Student: The target is a DUF5615 domain-containing protein: MKFLLDANLSPETADFLRRLFFDAKSLIEMGLGGLDDEEVIRLARKEGRAVITFDLDFGEIFYFSDPRQRGGAIVLRLEDQRVENVNAVLEAFLDRWKSKKNLKTLGRKLIILEQDRFRIIS

The starting nanobody, numbered sequentially along its chain, is: DVQLQASGGGSVQAGGSLRLSCVASQNIESINNMGWYRQVPGSQRERVALIIDDFTINAGSVEGRFTISRDNAKNSIYLQMNNLKPEDSAVYYCRAYLGGAYWGQGTQVTVSS

Folding the sequences together gives this model.
């Protein structure tokens, strides 16, 4: 499963996901924090990456903008946005999703991820 | 610690073409983000084109006219500039991002009407 972390997430989270054996890239660690939404969308789609972001509007634009090339999005809705909490929430979610053997389908879902739960928007 | 040498600038008439080259001091296969920027005196450097692995992004003002490319075997990136306009006149800089930004010396492009 491949991820692209939006500029509002720490590159430490990309490192964390790589230690869990995911292919994760951070816009910040790539020096691409200045890309606009359309440029980020094109990059994520070209590389087949699901996007992780705190920005619900961006996550929805990425997911809904092209139904033929629907990309997965995980939108974090957390009060505690410290890297340690973000990492713990992502790990718990990915472990739970993996146990259902649906990891490939994550790349086509819009997920709202909260502290102790998640919702699939479609 | 990445050293970059840009070349290929010059003077051309509007509608002409130039190809810029940028050679790096080290293997660029591990440098995923490289690009070309330009600067007119008194202004900030502006992005012209980026290449991220094999994915390219052009500034809107050069879309359809400029093409960035990379050749890992030659440790180089290139900018093919077609249908040049006077507003493309600037000093062009290549850039590599590897934990921070590294810039080459500029090469002057001058487009006369």

Tutor: Every structure and binding outcome here is a prediction rather than a measurement.

Student: With N33Y/D53W, would the binder hold the target more firmly?

Tutor: No, far less firmly, the predictions say. In the starting design, binder N33 hydrogen-bonds to the backbone of target M30, and binder D53 forms a salt bridge with target K25. The variant finds no reliable pose. Two large rings may crowd this patch, but their effects can't be separated.

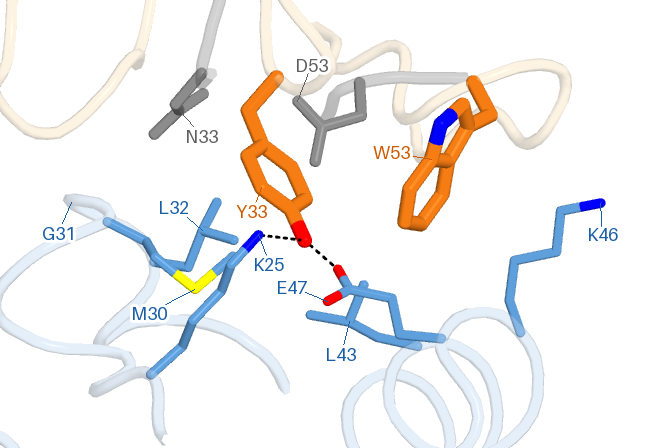
N33Y/D53W near target K25, M30 and E47, with old side chains gray, new ones orange and target residues blue. In every panel, a dashed line is a polar contact in that particular model; the text goes by what most predictions agree on, which may be fewer bonds.

Student: Does N32D/F55L/I57L show enhanced affinity over the starting design?

Tutor: Yes, predicted affinity is enhanced, making this the best design so far. In CDR2, L55 keeps the phenylalanine's packing against target R42 and L43 but loses K46. Binder L57 adds target R42 to its contacts with L35 and E39, and binder T56 gains a backbone hydrogen bond to R42. The loop may sit better against these helical residues, though no single swap can take the credit. Binder D32 makes no lasting contact.

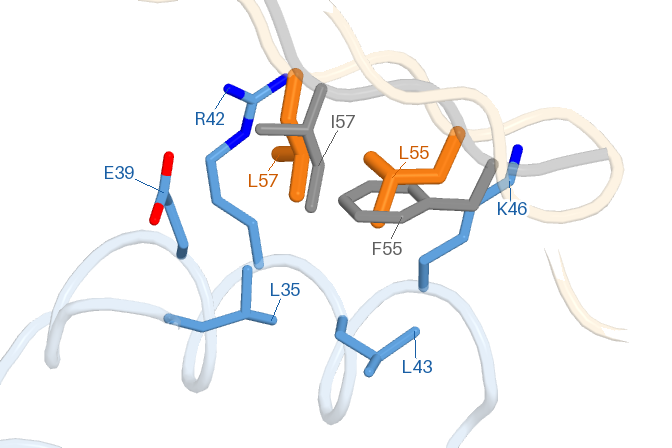
F55L/I57L beside target L35, E39, R42, L43 and K46.

Student: Is N33S a downgrade from that design?

Tutor: Yes, a predicted downgrade. Serine keeps the hydrogen bond to target M30's backbone, but binder L55 loses target R42, and binder I52 shifts from target L43 to L32. Perhaps the shorter side chain makes its bond at the expense of packing elsewhere.

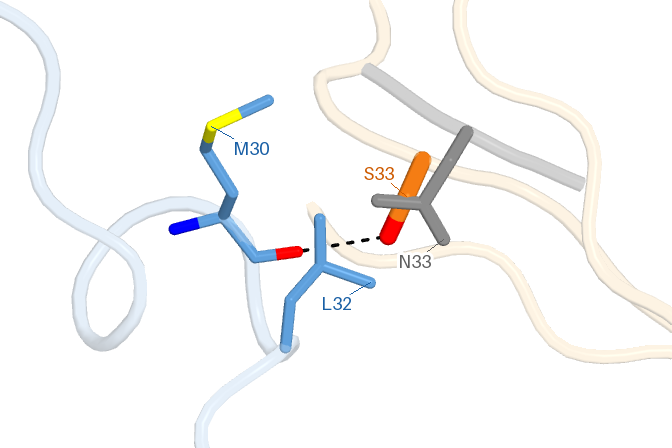
N33S near target M30 and L32.

Student: If I introduce D32L/L57F/Y97F, does binding go down?

Tutor: No, it holds steady in the model, so these swaps aren't kept. The binder's new L32 only grazes target K25, and F57 retains target E39 and R42 but loses L35. Binder F97 lies against target M30 and G31 as tyrosine does, suggesting the ring matters more than its hydroxyl.

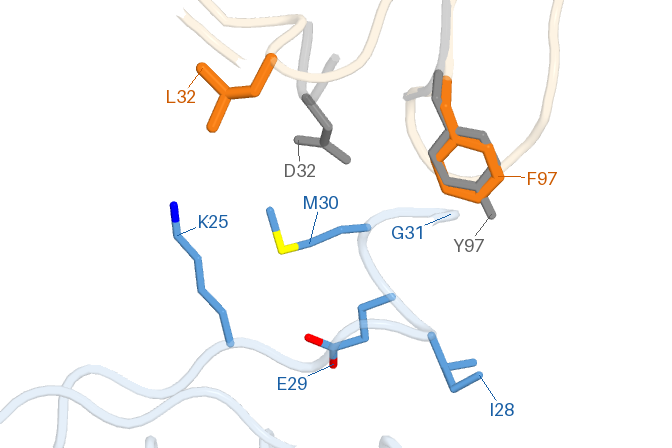
Y97F/D32L near target K25, M30 and G31.

Student: What is the expected outcome of L57I?

Tutor: The model predicts much weaker binding. Restoring isoleucine leaves binder position 57 touching only target E39, without L35 or R42, and binder L55 also loses R42. The two side chains are the same size, so branching next to the backbone may be what fits poorly.

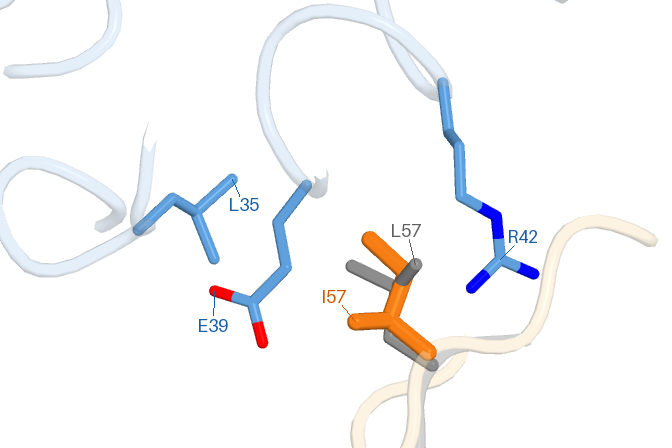
L57I beside target L35, E39 and R42.

Student: Would L55R give a firmer hold?

Tutor: No, the predicted hold is far weaker, with no dependable pose. Binder L55 rests against target R42 and L43. Arginine would bring a positive charge close to R42 and K46, so repulsion is a plausible cause.

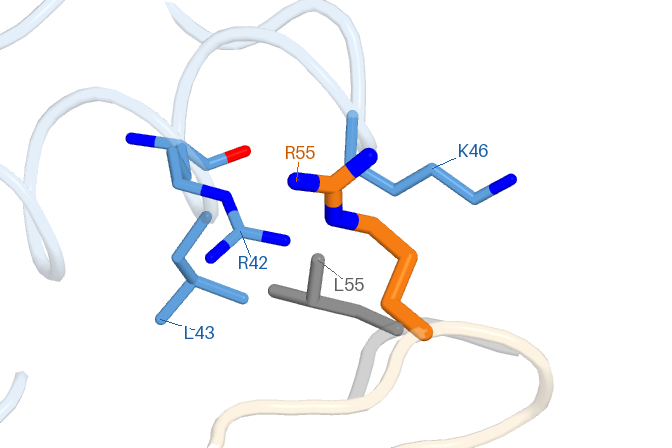
L55R laid onto the earlier design's pose, near target R42, L43 and K46.

Student: Does I52L/Y97F enhance affinity?

Tutor: No, computed affinity is greatly diminished, and no convincing pose emerges. Binder I52 normally packs against target L43, and Y97 against M30 and G31. Since Y97F also appears in the earlier neutral design, suspicion falls on I52L, although this pair doesn't isolate it.

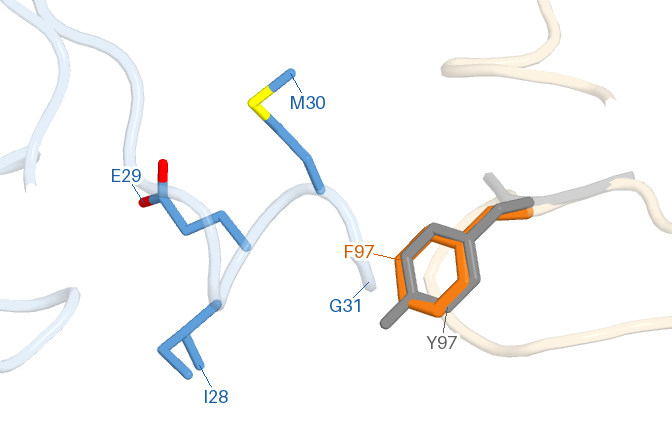
Y97F near target E29, M30 and G31.

Student: Should I consider I52F/D54Y/Y97E a downgrade?

Tutor: Yes, a large predicted one, with the binder's placement uncertain. Rings replace I52, which touches target L43, and D54, which just brushes target K46. Glutamate replaces the ring covering target M30 and G31. Either crowding or lost nonpolar packing could be responsible.

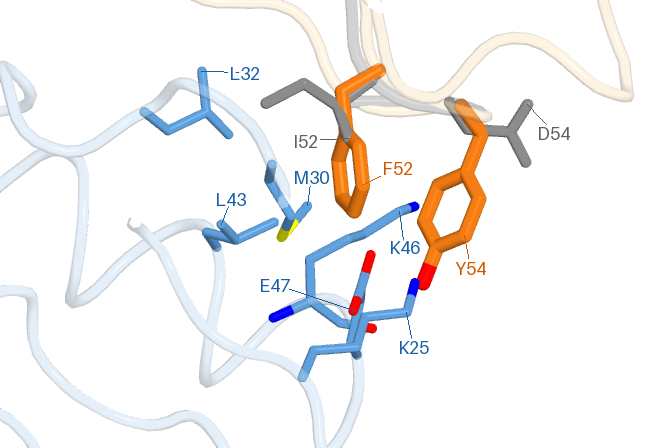
I52F/D54Y laid onto the earlier design's pose, near target L32, L43, K46 and E47.

Student: And with M34V/D53I, does binding drop?

Tutor: No, predicted binding goes up, and this becomes the best design so far. Binder D53 sits near target E47, which shares its negative charge. Isoleucine removes that pairing and packs against K25 and E47, whose side chains have nonpolar stems. Binder D32 now forms a salt bridge with K25, and I52 adds target L32, though L57 loses R42 and D54 comes near E47. Relieved repulsion is a plausible reason, but V34, despite having no steady target contact, may contribute too.

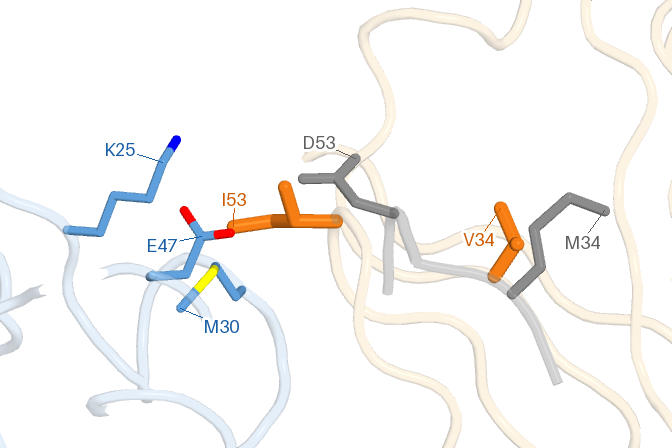
D53I/M34V with target K25, M30 and E47.

Student: What should I expect from D54I?

Tutor: Binding is expected to be greatly diminished. The swap removes binder D54's negative charge from beside target E47, yet the model can't settle on a pose. Removing charge is apparently not enough. This position may need a polar group or a different shape.

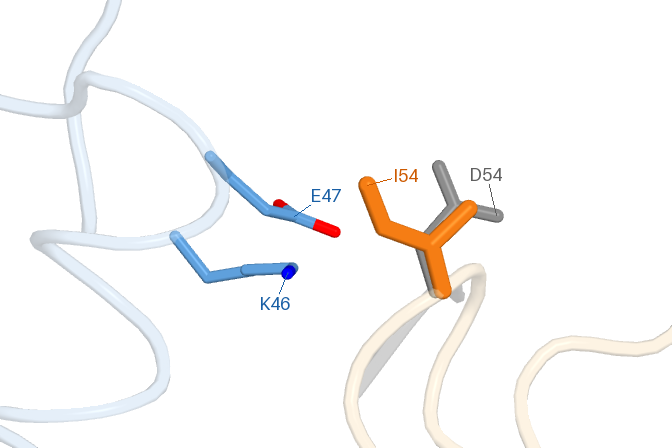
D54I near target K46 and E47.

Student: Would the binder grip more firmly with D54S/L55P/L57R?

Tutor: No, far less firmly by prediction, and without a trustworthy pose. Besides changing binder 54 near target E47, this replaces L55, packed against target R42, L43 and K46, and L57, against L35 and E39. Proline could distort the loop and arginine could repel R42, but the cause is unresolved.

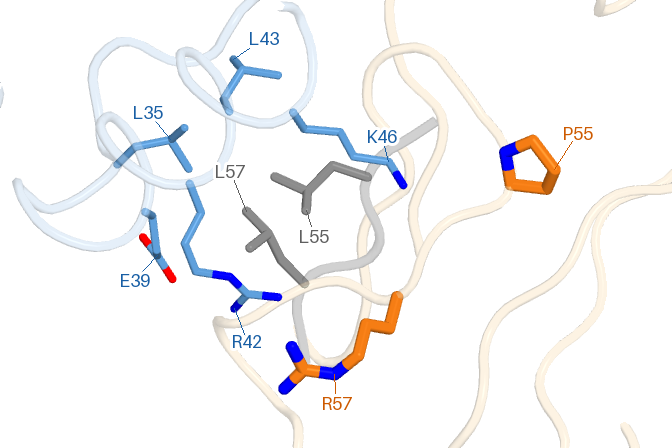
L57R/L55P laid onto the earlier design's pose, near target E39, R42 and L43.

Student: Is affinity enhanced by D32T/I52L/Y97G?

Tutor: No, it is sharply diminished in the model, which offers no credible pose. Threonine can't reproduce binder D32's salt bridge to target K25, glycine has no side chain to cover target M30 and G31, and leucine reshapes the contact with target L32 and L43. Any of these could matter.

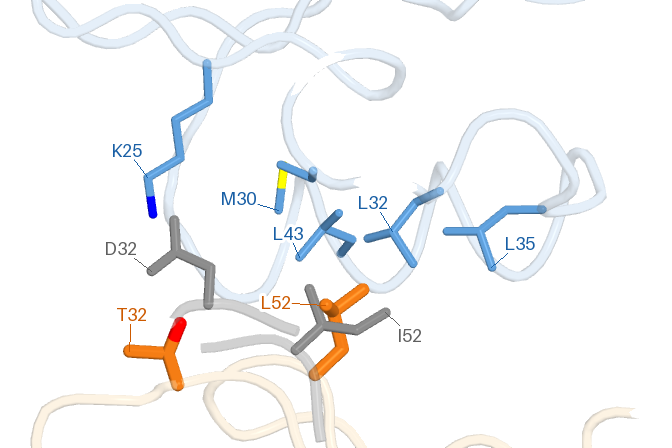
I52L/D32T near target K25, M30, L32 and L43.

Student: Is D54N a step down?

Tutor: No, it is a predicted upgrade and the best design so far. In place of an aspartate facing a like charge, binder N54 packs against target E47 and hydrogen-bonds to it, including through the backbone. Binder I53 also gains target M30, while L57 loses L35. Asparagine keeps roughly aspartate's shape while becoming neutral and donating hydrogen bonds, which may be why it suits a spot that isoleucine doesn't.

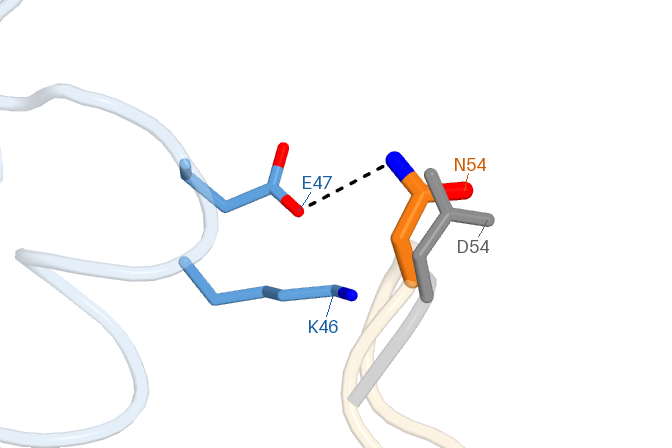
D54N beside target K46 and E47.

Student: If I introduce I52W/R95Q, does binding fall?

Tutor: Yes, predicted binding drops steeply. Binder W52 keeps target L32 and L43, trades L35 for M30 and hydrogen-bonds to E47. However, binder D32 loses its salt bridge to K25 and its packing on M30, and I53 loses K25. The large ring may displace its neighbors, though R95Q, which removes a faint contact with target G31, could share the blame.

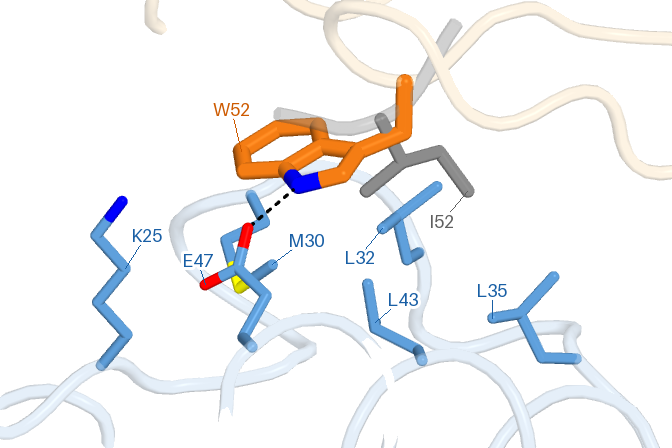
I52W among target M30, L32, L35, L43 and E47.

Student: What is the likely outcome of N33W/L57Y/R95Q?

Tutor: Far weaker binding is predicted, with no well-defined pose. Bulky rings replace binder N33, hydrogen-bonded to target M30, and L57, packed against target E39, while position 95 loses its charge. Crowding is plausible but can't be pinned on one swap.

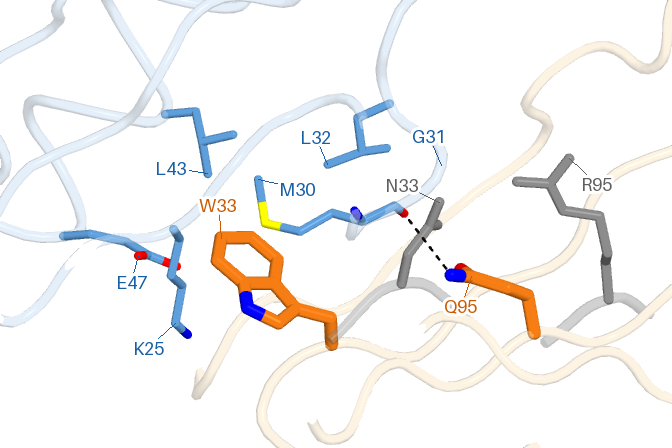
N33W/R95Q near target M30, G31 and L32.

Student: Would L57W alone tighten the hold?

Tutor: No, the modelled hold is much looser. Binder W57 still packs against target E39 and even adds a hydrogen bond to it. The contacts don't explain the loss, and an extra bond is no guarantee of improvement.

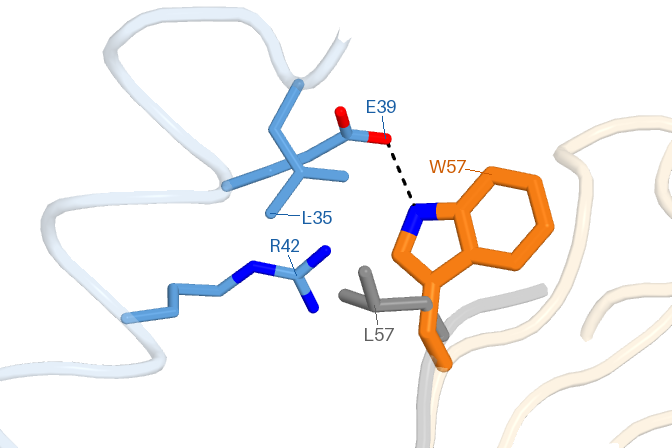
L57W beside target L35, E39 and R42.

Student: Does D32S/N54D/Y97F show enhanced affinity?

Tutor: No, predicted affinity is greatly diminished. Binder S32 lacks the salt bridge to target K25, and D54 gives up the hydrogen bonds to target E47. Binder I53 loses K25 and M30, and L55 loses K46. F97 keeps its packing, so the other two swaps are likelier causes.

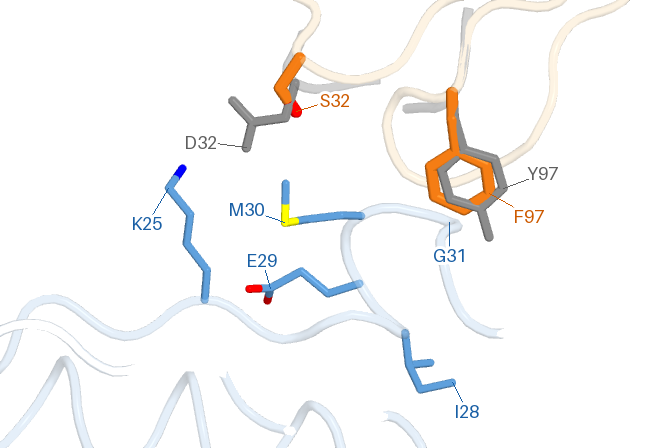
Y97F/D32S near target K25, M30 and G31.

Student: Which design is best overall?

Tutor: The one carrying N32D/M34V/D53I/D54N/F55L/I57L. It has a confidently modelled interface and is predicted to bind far better than the start: DVQLQASGGGSVQAGGSLRLSCVASQNIESIDNVGWYRQVPGSQRERVALIIINLTLNAGSVEGRFTISRDNAKNSIYLQMNNLKPEDSAVYYCRAYLGGAYWGQGTQVTVSS

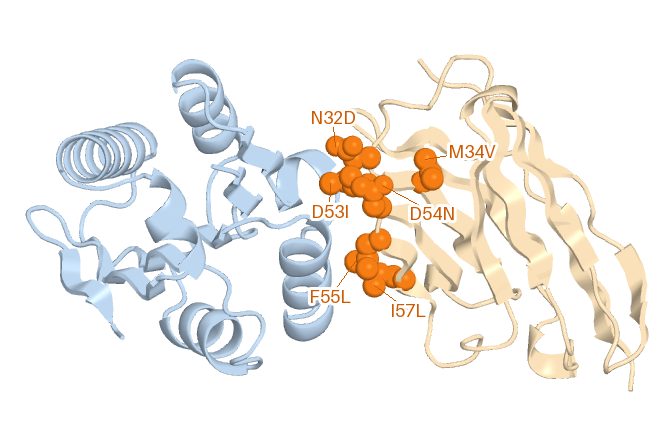
The whole final complex, with the target pale blue, the binder pale orange and side chains that differ from the start as orange spheres.

Student: So what does this target want from a binder?

Tutor: The predictions favor a CDR2 of medium-sized nonpolar side chains around a neutral hydrogen-bond donor. Binder I52 meets target L32, L35 and L43, while I53 lies against K25, M30 and E47. Binder N54 bonds to E47, L55 covers R42, L43 and K46, T56's backbone bonds to R42, and L57 rests on E39.

Around that loop, they favor an acid at binder 32 for target K25, asparagine at 33 for M30's backbone, and an aromatic ring at 97 over M30 and G31. Framework R47 makes a salt bridge to target E39, though no swap tests it.

They disfavor negative charge beside target E47, arginine at binder 55, isoleucine at 54 or 57, and tryptophan at 57. Designs with large rings at 33, 52 or 53, or leucine at 52, also fare poorly, though always alongside other swaps.